This site on a DUF2093 domain-containing protein from Alphaproteobacteria poses a problem of mixed chemistry. A binder has to cover small aliphatic side chains and exposed backbone along a loop and its flanking strands, while also meeting a helix where apolar and charged residues sit side by side.

Target: MLIASRNRLARLHYGPNGFRVLAPGDHVLCAVTGVPIGLDELRYWSVARQEAYASAAISVQAELDAARTA

Starting antibody Fv: VH: QVQLVQSGAEVKKPGASVKVSCKASGYTFTSYSINWVRQAPGQGLEWMGWINPDTGVTNYAQKVQGRVTMTADTSTSTAYMDLRSLRSDDTAVYYCARLYYTLSSDPYFALDVWGQGTTVTVSS VL: DIVMTQTPLSLSVTPGQPASISCKSSQSRLSKLASNLTYWYLQKPGQPPQLLIYELSNRASGVPDRFSGSGSGTDFTLKISRVEAEDVGIYYCMQLRYRQFTFGQGTKVEIK

Backbone model:
Amino acid sequence: MLIASRNRLARLHYGPNGFRVLAPGDHVLCAVTGVPIGLDELRYWSVARQEAYASAAISVQAELDAARTA
Amino acid sequence: QVQLVQSGAEVKKPGASVKVSCKASGYTFTSYSINWVRQAPGQGLEWMGWINPDTGVTNYAQKVQGRVTMTADTSTSTAYMDLRSLRSDDTAVYYCARLYYTLSSDPYFALDVWGQGTTVTVSS
Amino acid sequence: DIVMTQTPLSLSVTPGQPASISCKSSQSRLSKLASNLTYWYLQKPGQPPQLLIYELSNRASGVPDRFSGSGSGTDFTLKISRVEAEDVGIYYCMQLRYRQFTFGQGTKVEIK
């Protein structure tokens, strides 16, 4: 069995100005597309929904979609 | 060269299940999600869901929620879509498609490569 | 639920002439960035769909520059500046909304 820290799903807590690592890993998933996002590439997330997004377009879309359902 | 090659045509009776395979080659299978899209005869395209092959995380379309299971086998670079409790209106060509993306300075994504399709016929 | 409505549903074009296909989303889009989650596909006879335009206006690799995409809000357009015989097939728009990919009903393009 190959034990590698690479490609391990992290668990994060998202805040307004950044995120804090709760369980170590090297990526999270975009909640909308399932795309893996490396922690060094992670730029977009929702504090309210505790979700990561792969791009600015997806992040804006997720905010608009959530506002429609509220 | 990136390819998705799907299993052969299936004929099923109502109430049965079907499992379609999608074998990936030419890229790192675990790096991109696999989406499933179907097309009933003479109809347009209908998205069914995606799977992240490395983690097994899925997202299913509401219309098929509860009847579909998407899985992946990373050792064979193969994704599977299992549709249960088949009805005649599940007759369609089923496609898998890779969601390509970049996360660099100009991120984008698209369903860029599609499998050849698998015809599933559900008839009594 | 989002509905993508394409017009026309069928288009017969003389070779070398332009073609224009409209796609309208049933959901309001107030942000230009979110509208960029719009795509165009061509399904040639007997083939799987192939990507033409990604994220509103970008041509996929290998797609000739006679294809262009544009739009904003709820209205999106695919233009073919000079239709060729190889362009025959069914064109689909698609958007990503509510965590779902939703396709238009398709526009059949044929040569007359």

All structures and binding outcomes here are computed predictions, untested by experiment. HC and LC mark the binder's heavy and light chains, and numbering is sequential along each chain rather than by an antibody scheme. The starting design is the current lead until a variant displaces it.

## LC positions 31 and 100

Under LC Ser31His/Gln100Pro, predicted binding is far worse. In CDR-L1, serine only grazes target Val60 and Leu64, whereas histidine rests against both and hydrogen-bonds through its backbone to target Gln61. LC position 100 has no stable contact either way. Farther off, HC Ser33 loses its bond to target Thr33 and HC Trp50 its packing against target Val32. The interface may have shifted, but neither change can be blamed alone.

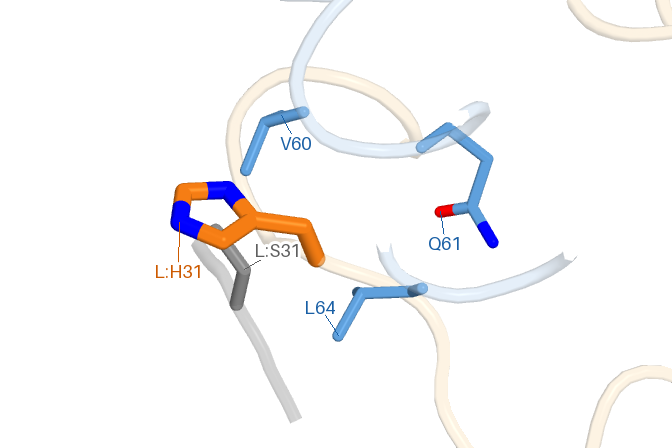
LC Ser31His beside target Val60, Gln61 and Leu64, with the old side chain gray, the new one orange and target residues blue. These views use one predicted model apiece and draw its polar contacts as dashes; the text counts only contacts that most of the models share.

## HC position 103

Following HC Leu103Ile, modelled binding is essentially unaltered, so leucine stays. This CDR-H3 leucine touches target Val35, Ile37, Glu41 and Ala54, while isoleucine keeps only Glu41. That broader contact apparently adds little.

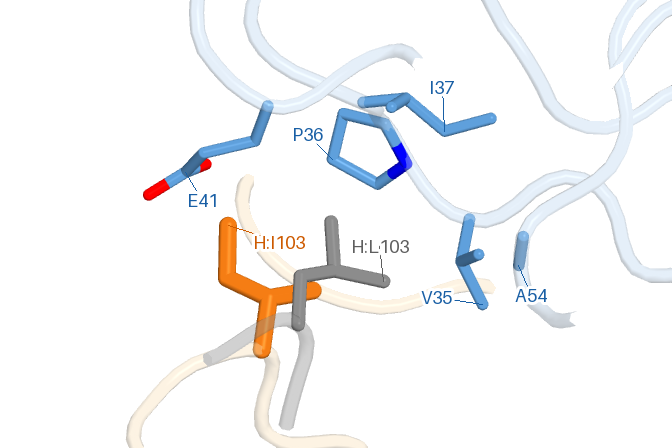
HC Leu103Ile with target Val35, Pro36, Ile37, Glu41 and Ala54.

## HC position 52 and LC position 37

The expectation is that HC Asn52Asp/LC Leu37Arg greatly weakens binding. No reliable bound arrangement emerges, so only the old contacts guide us. The asparagine lies against target Leu29 and bonds to the Gly34 backbone, and the leucine covers target Ala57 and Ile58. Burying a charge could be costly in either place.

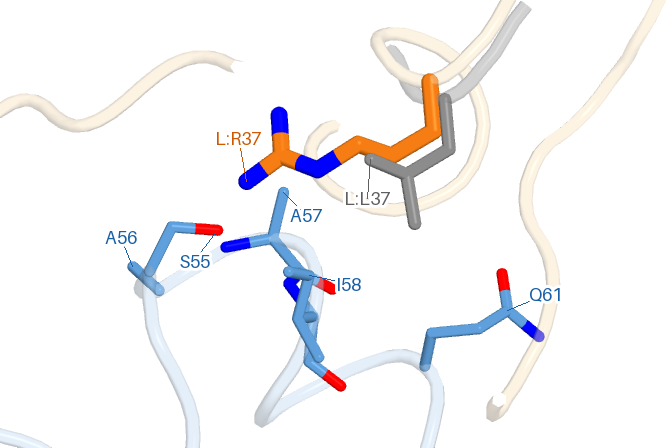
LC Leu37Arg, superposed on the earlier design's pose, with target Ser55, Ala56, Ala57, Ile58 and Gln61.

## LC position 31

For LC Ser31Glu, computed binding is lower. Glutamate trades serine's glancing contacts for a salt bridge to target Arg68, but LC Leu33 leaves target Ala56 and Ala57, and HC Leu103 leaves target Val35. The ion pair probably fails to repay the lost packing.

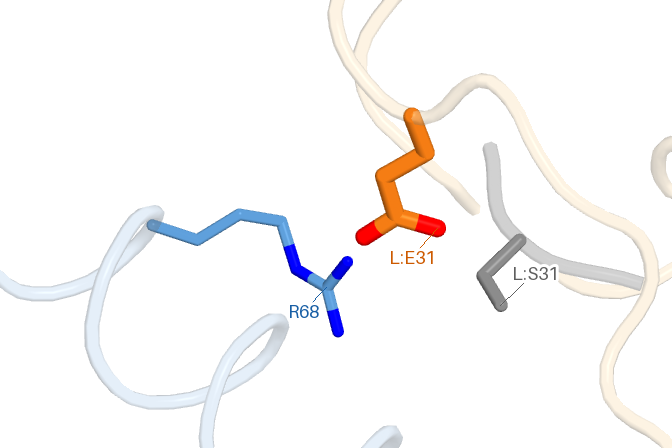
LC Ser31Glu with target Arg68, the old binder superposed on the new pose.

## HC position 50

Were the binder to take on HC Trp50Thr, the predicted result would be a large loss of binding. This CDR-H2 tryptophan spans target Val32, Thr33 and Gly34 and hydrogen-bonds to the Val32 backbone. With threonine, the binder cannot be placed with confidence, presumably because so short a side chain cannot cover the loop.

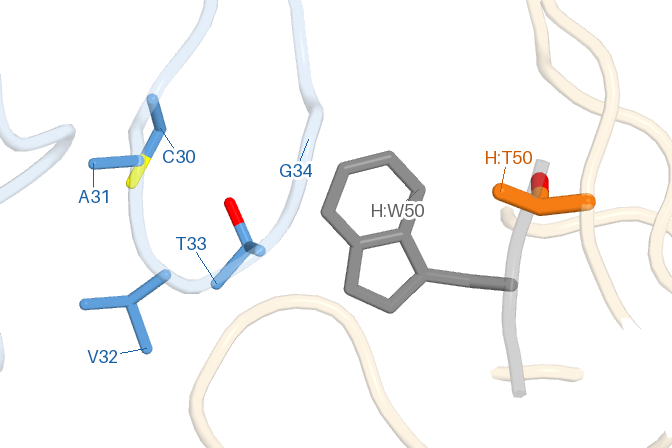
HC Trp50Thr with target Cys30, Ala31, Val32, Thr33 and Gly34.

## HC positions 99 and 107

Carrying HC Leu99Met/Pro107Asp, the binder forms a modelled interaction that roughly matches that of the current lead. Leucine sits against target Thr33, whereas methionine merely brushes Thr33 and Val35. Aspartate preserves proline's contact with target Ser55. Elsewhere LC Tyr98 gains a hydrogen bond to target Glu51 while LC Leu96 loses target Val32, so gains and losses may cancel. Neither change is kept.

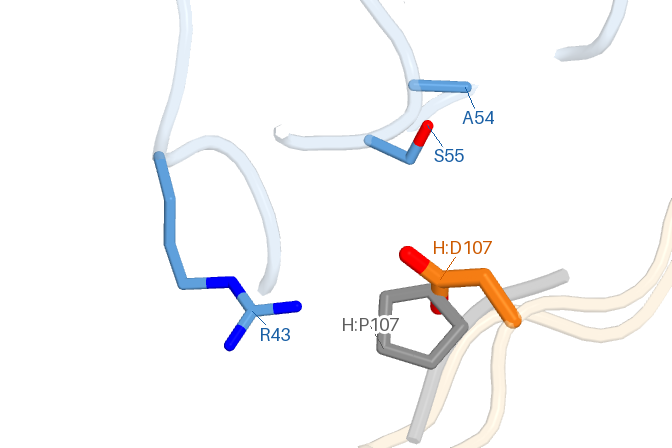
HC Pro107Asp with target Arg43, Ala54 and Ser55.

## HC position 52

Under HC Asn52Met, predicted binding is largely unaffected. Methionine gives up the bond to the target Gly34 backbone, keeps target Leu29 and reaches Pro36. Apolar contact seems able to substitute for that hydrogen bond. The starting design remains the current lead.

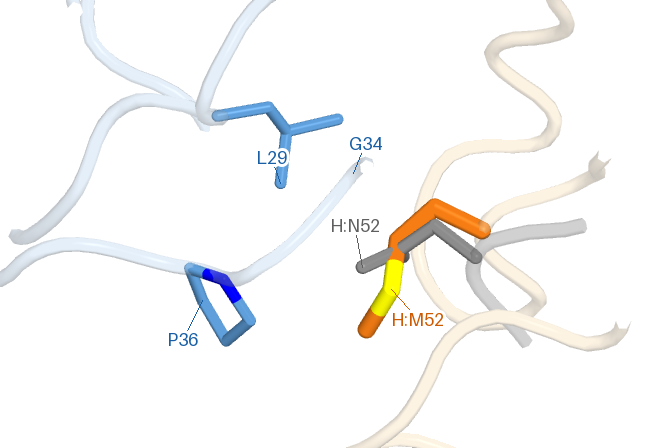
HC Asn52Met with target Leu29, Gly34 and Pro36.

## LC positions 29 and 101

Following LC Arg29Tyr/Phe101Tyr, computed binding is enhanced, and this variant becomes the current lead. Neither original residue engages the target consistently. Now LC Tyr29 lies against target Gln61, and LC Tyr101 grazes target Thr33. Along the helix, LC Leu30 meets target Leu64 and the LC Ser28 backbone bonds to target Arg68, although LC Arg97 loses its salt bridge to target Asp65 and approaches the like charge of Arg68. Better seating of CDR-L1 is a plausible explanation, but the two tyrosines' contributions cannot be separated.

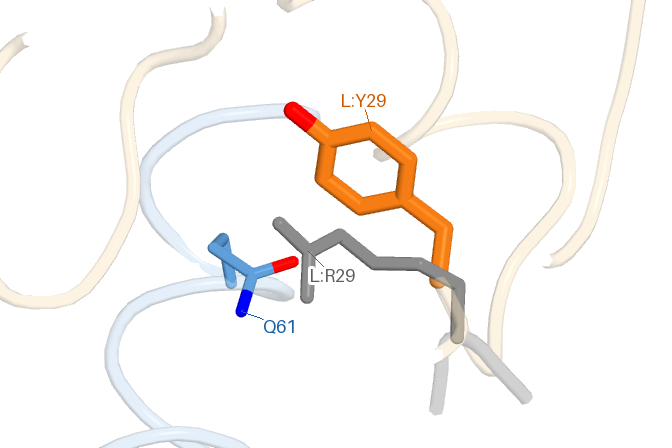
LC Arg29Tyr with target Gln61.

## LC position 34

The prediction is that LC Ala34Val weakens binding severely. Alanine touches target Gln61, and valine adds Val60. However, LC Leu37 loses target Ile58, and LC Ser28 loses its bond to target Arg68. I suspect that the branched side chain wedges CDR-L1 out of position on the helix.

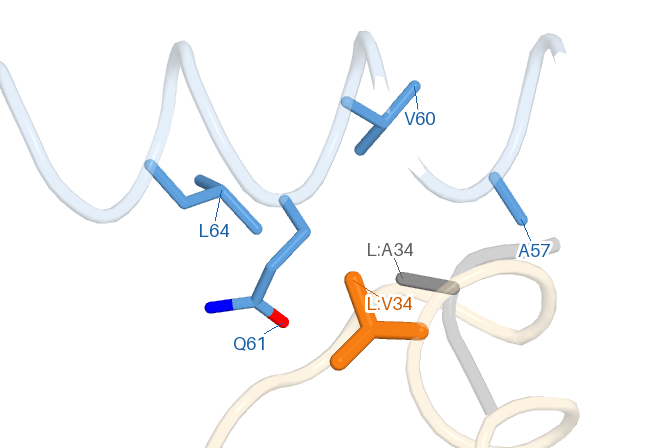
LC Ala34Val with target Ala57, Val60, Gln61 and Leu64.

## HC position 33

For HC Ser33Val, predicted binding is higher, and the change joins the current lead. This CDR-H1 serine hydrogen-bonds to the target Thr33 backbone, whereas valine settles against target Gly34. HC Leu99 also eases away from target Thr33. Glycine leaves its backbone accessible, and an apolar cover may suit it better than a hydroxyl that must shed water to bind.

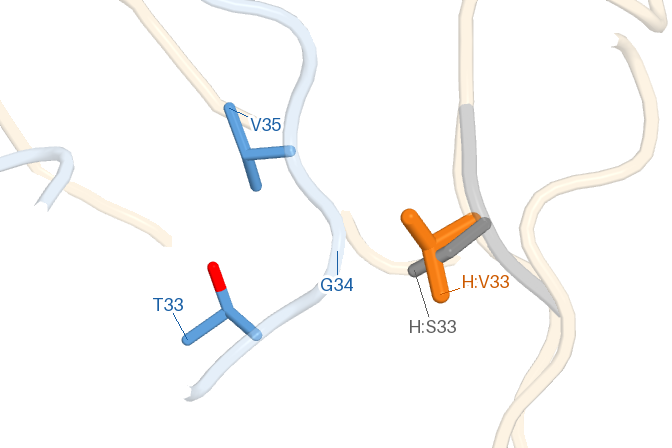
HC Ser33Val with target Thr33, Gly34 and Val35.

## LC position 98

Were the binder to take on LC Tyr98Lys, we would expect no real change in binding. Lysine loses the tyrosine's contacts with target Arg68 and Thr69, but still touches Asp65 and bonds to it through the CDR-L3 backbone. The ring therefore looks dispensable, though tyrosine is retained.

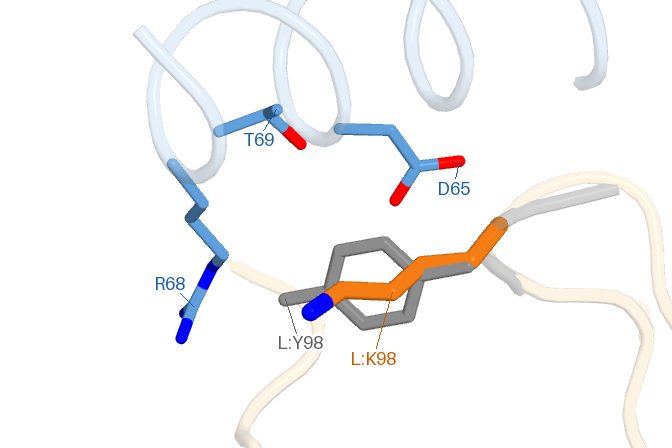
LC Tyr98Lys with target Asp65, Arg68 and Thr69.

## HC position 55

Carrying HC Thr55Val, the binder is predicted to hold the target about as well as the current lead does. Swapping hydroxyl for methyl keeps the contact with target Leu29 and drops the one with Leu9, which seems peripheral. Threonine stays.

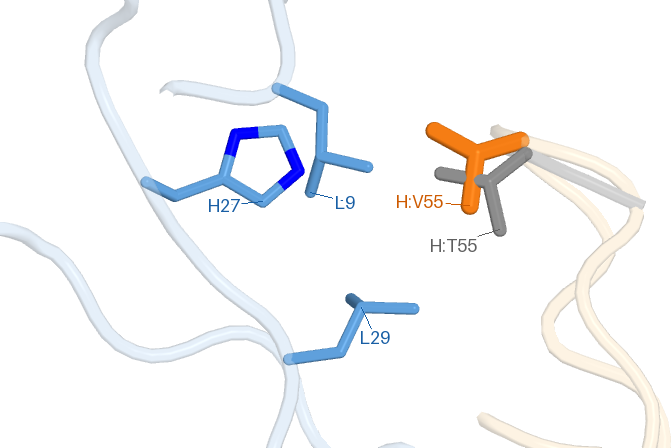
HC Thr55Val with target Leu9, His27 and Leu29.

## HC position 33 and LC position 98

Under HC Val33Asn/LC Tyr98Lys, modelled binding is far worse. Asparagine still touches target Gly34 and adds hydrogen bonds to the Thr33 and Gly34 backbone, while lysine again holds only target Asp65. Because lysine alone is about neutral, suspicion falls on asparagine, though a joint effect is possible. Its new bonds may not repay the cost of desolvating an amide.

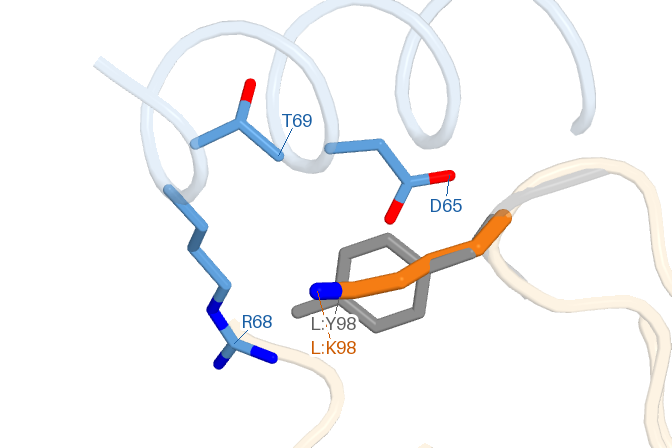
LC Tyr98Lys in the paired variant, with target Asp65, Arg68 and Thr69.

## HC position 99

Following HC Leu99Lys, computed binding is sharply reduced. Leucine in the current lead only skims target Thr33 and Val35, whereas lysine presses against Thr33 and bonds to its backbone. Methionine was tolerated in the earlier pair, so the likely cost is a buried charge with no acidic partner.

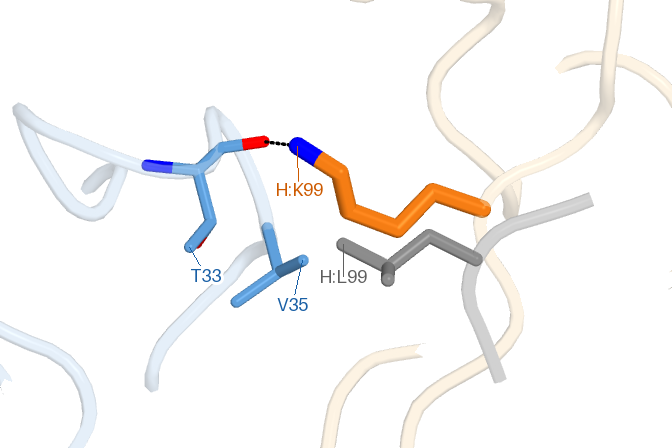
HC Leu99Lys with target Thr33 and Val35.

## LC position 28

The expectation is that LC Ser28Gly leaves binding about unchanged. Serine's backbone bond to target Arg68 disappears and glycine makes no lasting contact, suggesting that this bond is worth little by itself. The change is not carried forward.

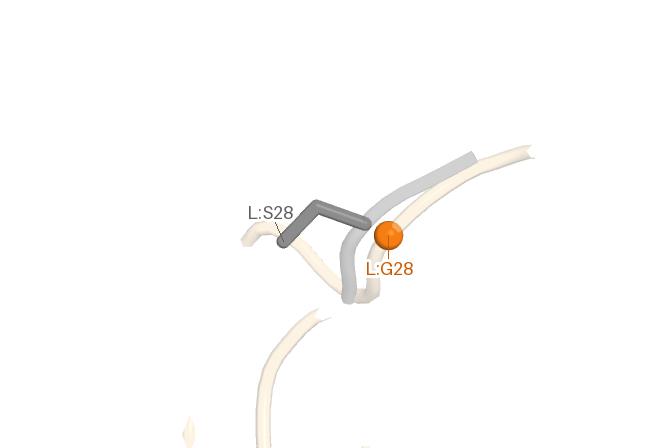
LC Ser28Gly, with no target residue near enough to draw.

## HC position 109

For HC Phe109Ile, predicted binding is roughly steady, and phenylalanine stays. Its ring bridges target Thr33 and Ile58, while isoleucine only just reaches target Ala54 and Ile58. HC Leu99 regains its packing against target Thr33, which may compensate.

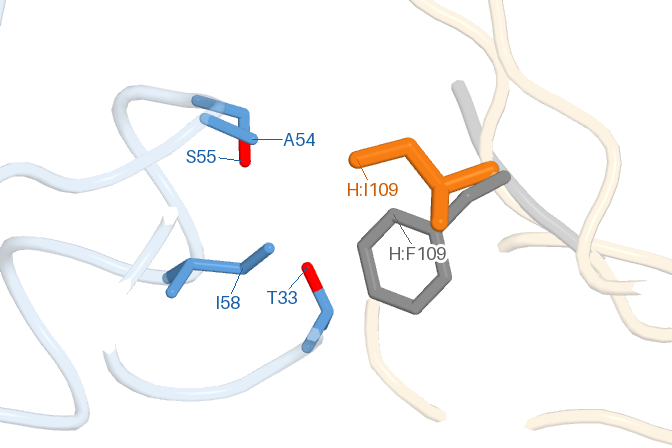
HC Phe109Ile with target Thr33, Ala54, Ser55 and Ile58.

## The resulting design

The best design carries HC Ser33Val and LC Arg29Tyr/Phe101Tyr. It is predicted to bind far better than the starting design, with a confidently modelled interface.

Final sequence: VH: QVQLVQSGAEVKKPGASVKVSCKASGYTFTSYVINWVRQAPGQGLEWMGWINPDTGVTNYAQKVQGRVTMTADTSTSTAYMDLRSLRSDDTAVYYCARLYYTLSSDPYFALDVWGQGTTVTVSS VL: DIVMTQTPLSLSVTPGQPASISCKSSQSYLSKLASNLTYWYLQKPGQPPQLLIYELSNRASGVPDRFSGSGSGTDFTLKISRVEAEDVGIYYCMQLRYRQYTFGQGTKVEIK

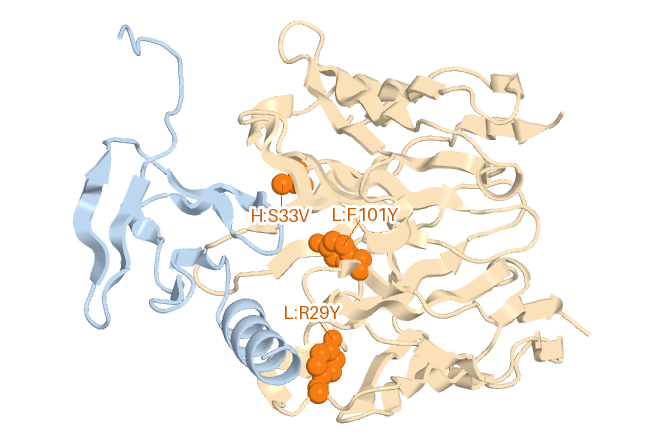
The whole final complex, with the target pale blue, the binder pale orange and side chains that differ from the start as orange spheres.

Over target Val32 to Gly34, the predictions favor a largely apolar cover: tryptophan at HC 50, valine at HC 33 and an uncharged, hydrophobic residue at HC 99. Beside these, HC 52 accepts asparagine or methionine against target Leu29.

Along the target helix, they favor a small alanine at LC 34, serine at LC 31 and probably leucine at LC 37, with tyrosine at LC 29 supported only together with tyrosine at LC 101. HC 55, 103, 107 and 109 and LC 28 and 98 appear more forgiving.

The predictions argue against trimming HC Trp50, adding bulk at LC 34, or placing a charge or an extra amide against the target loop. A new hydrogen bond or salt bridge is a poor bargain here if it costs apolar packing or buries a strongly hydrated group.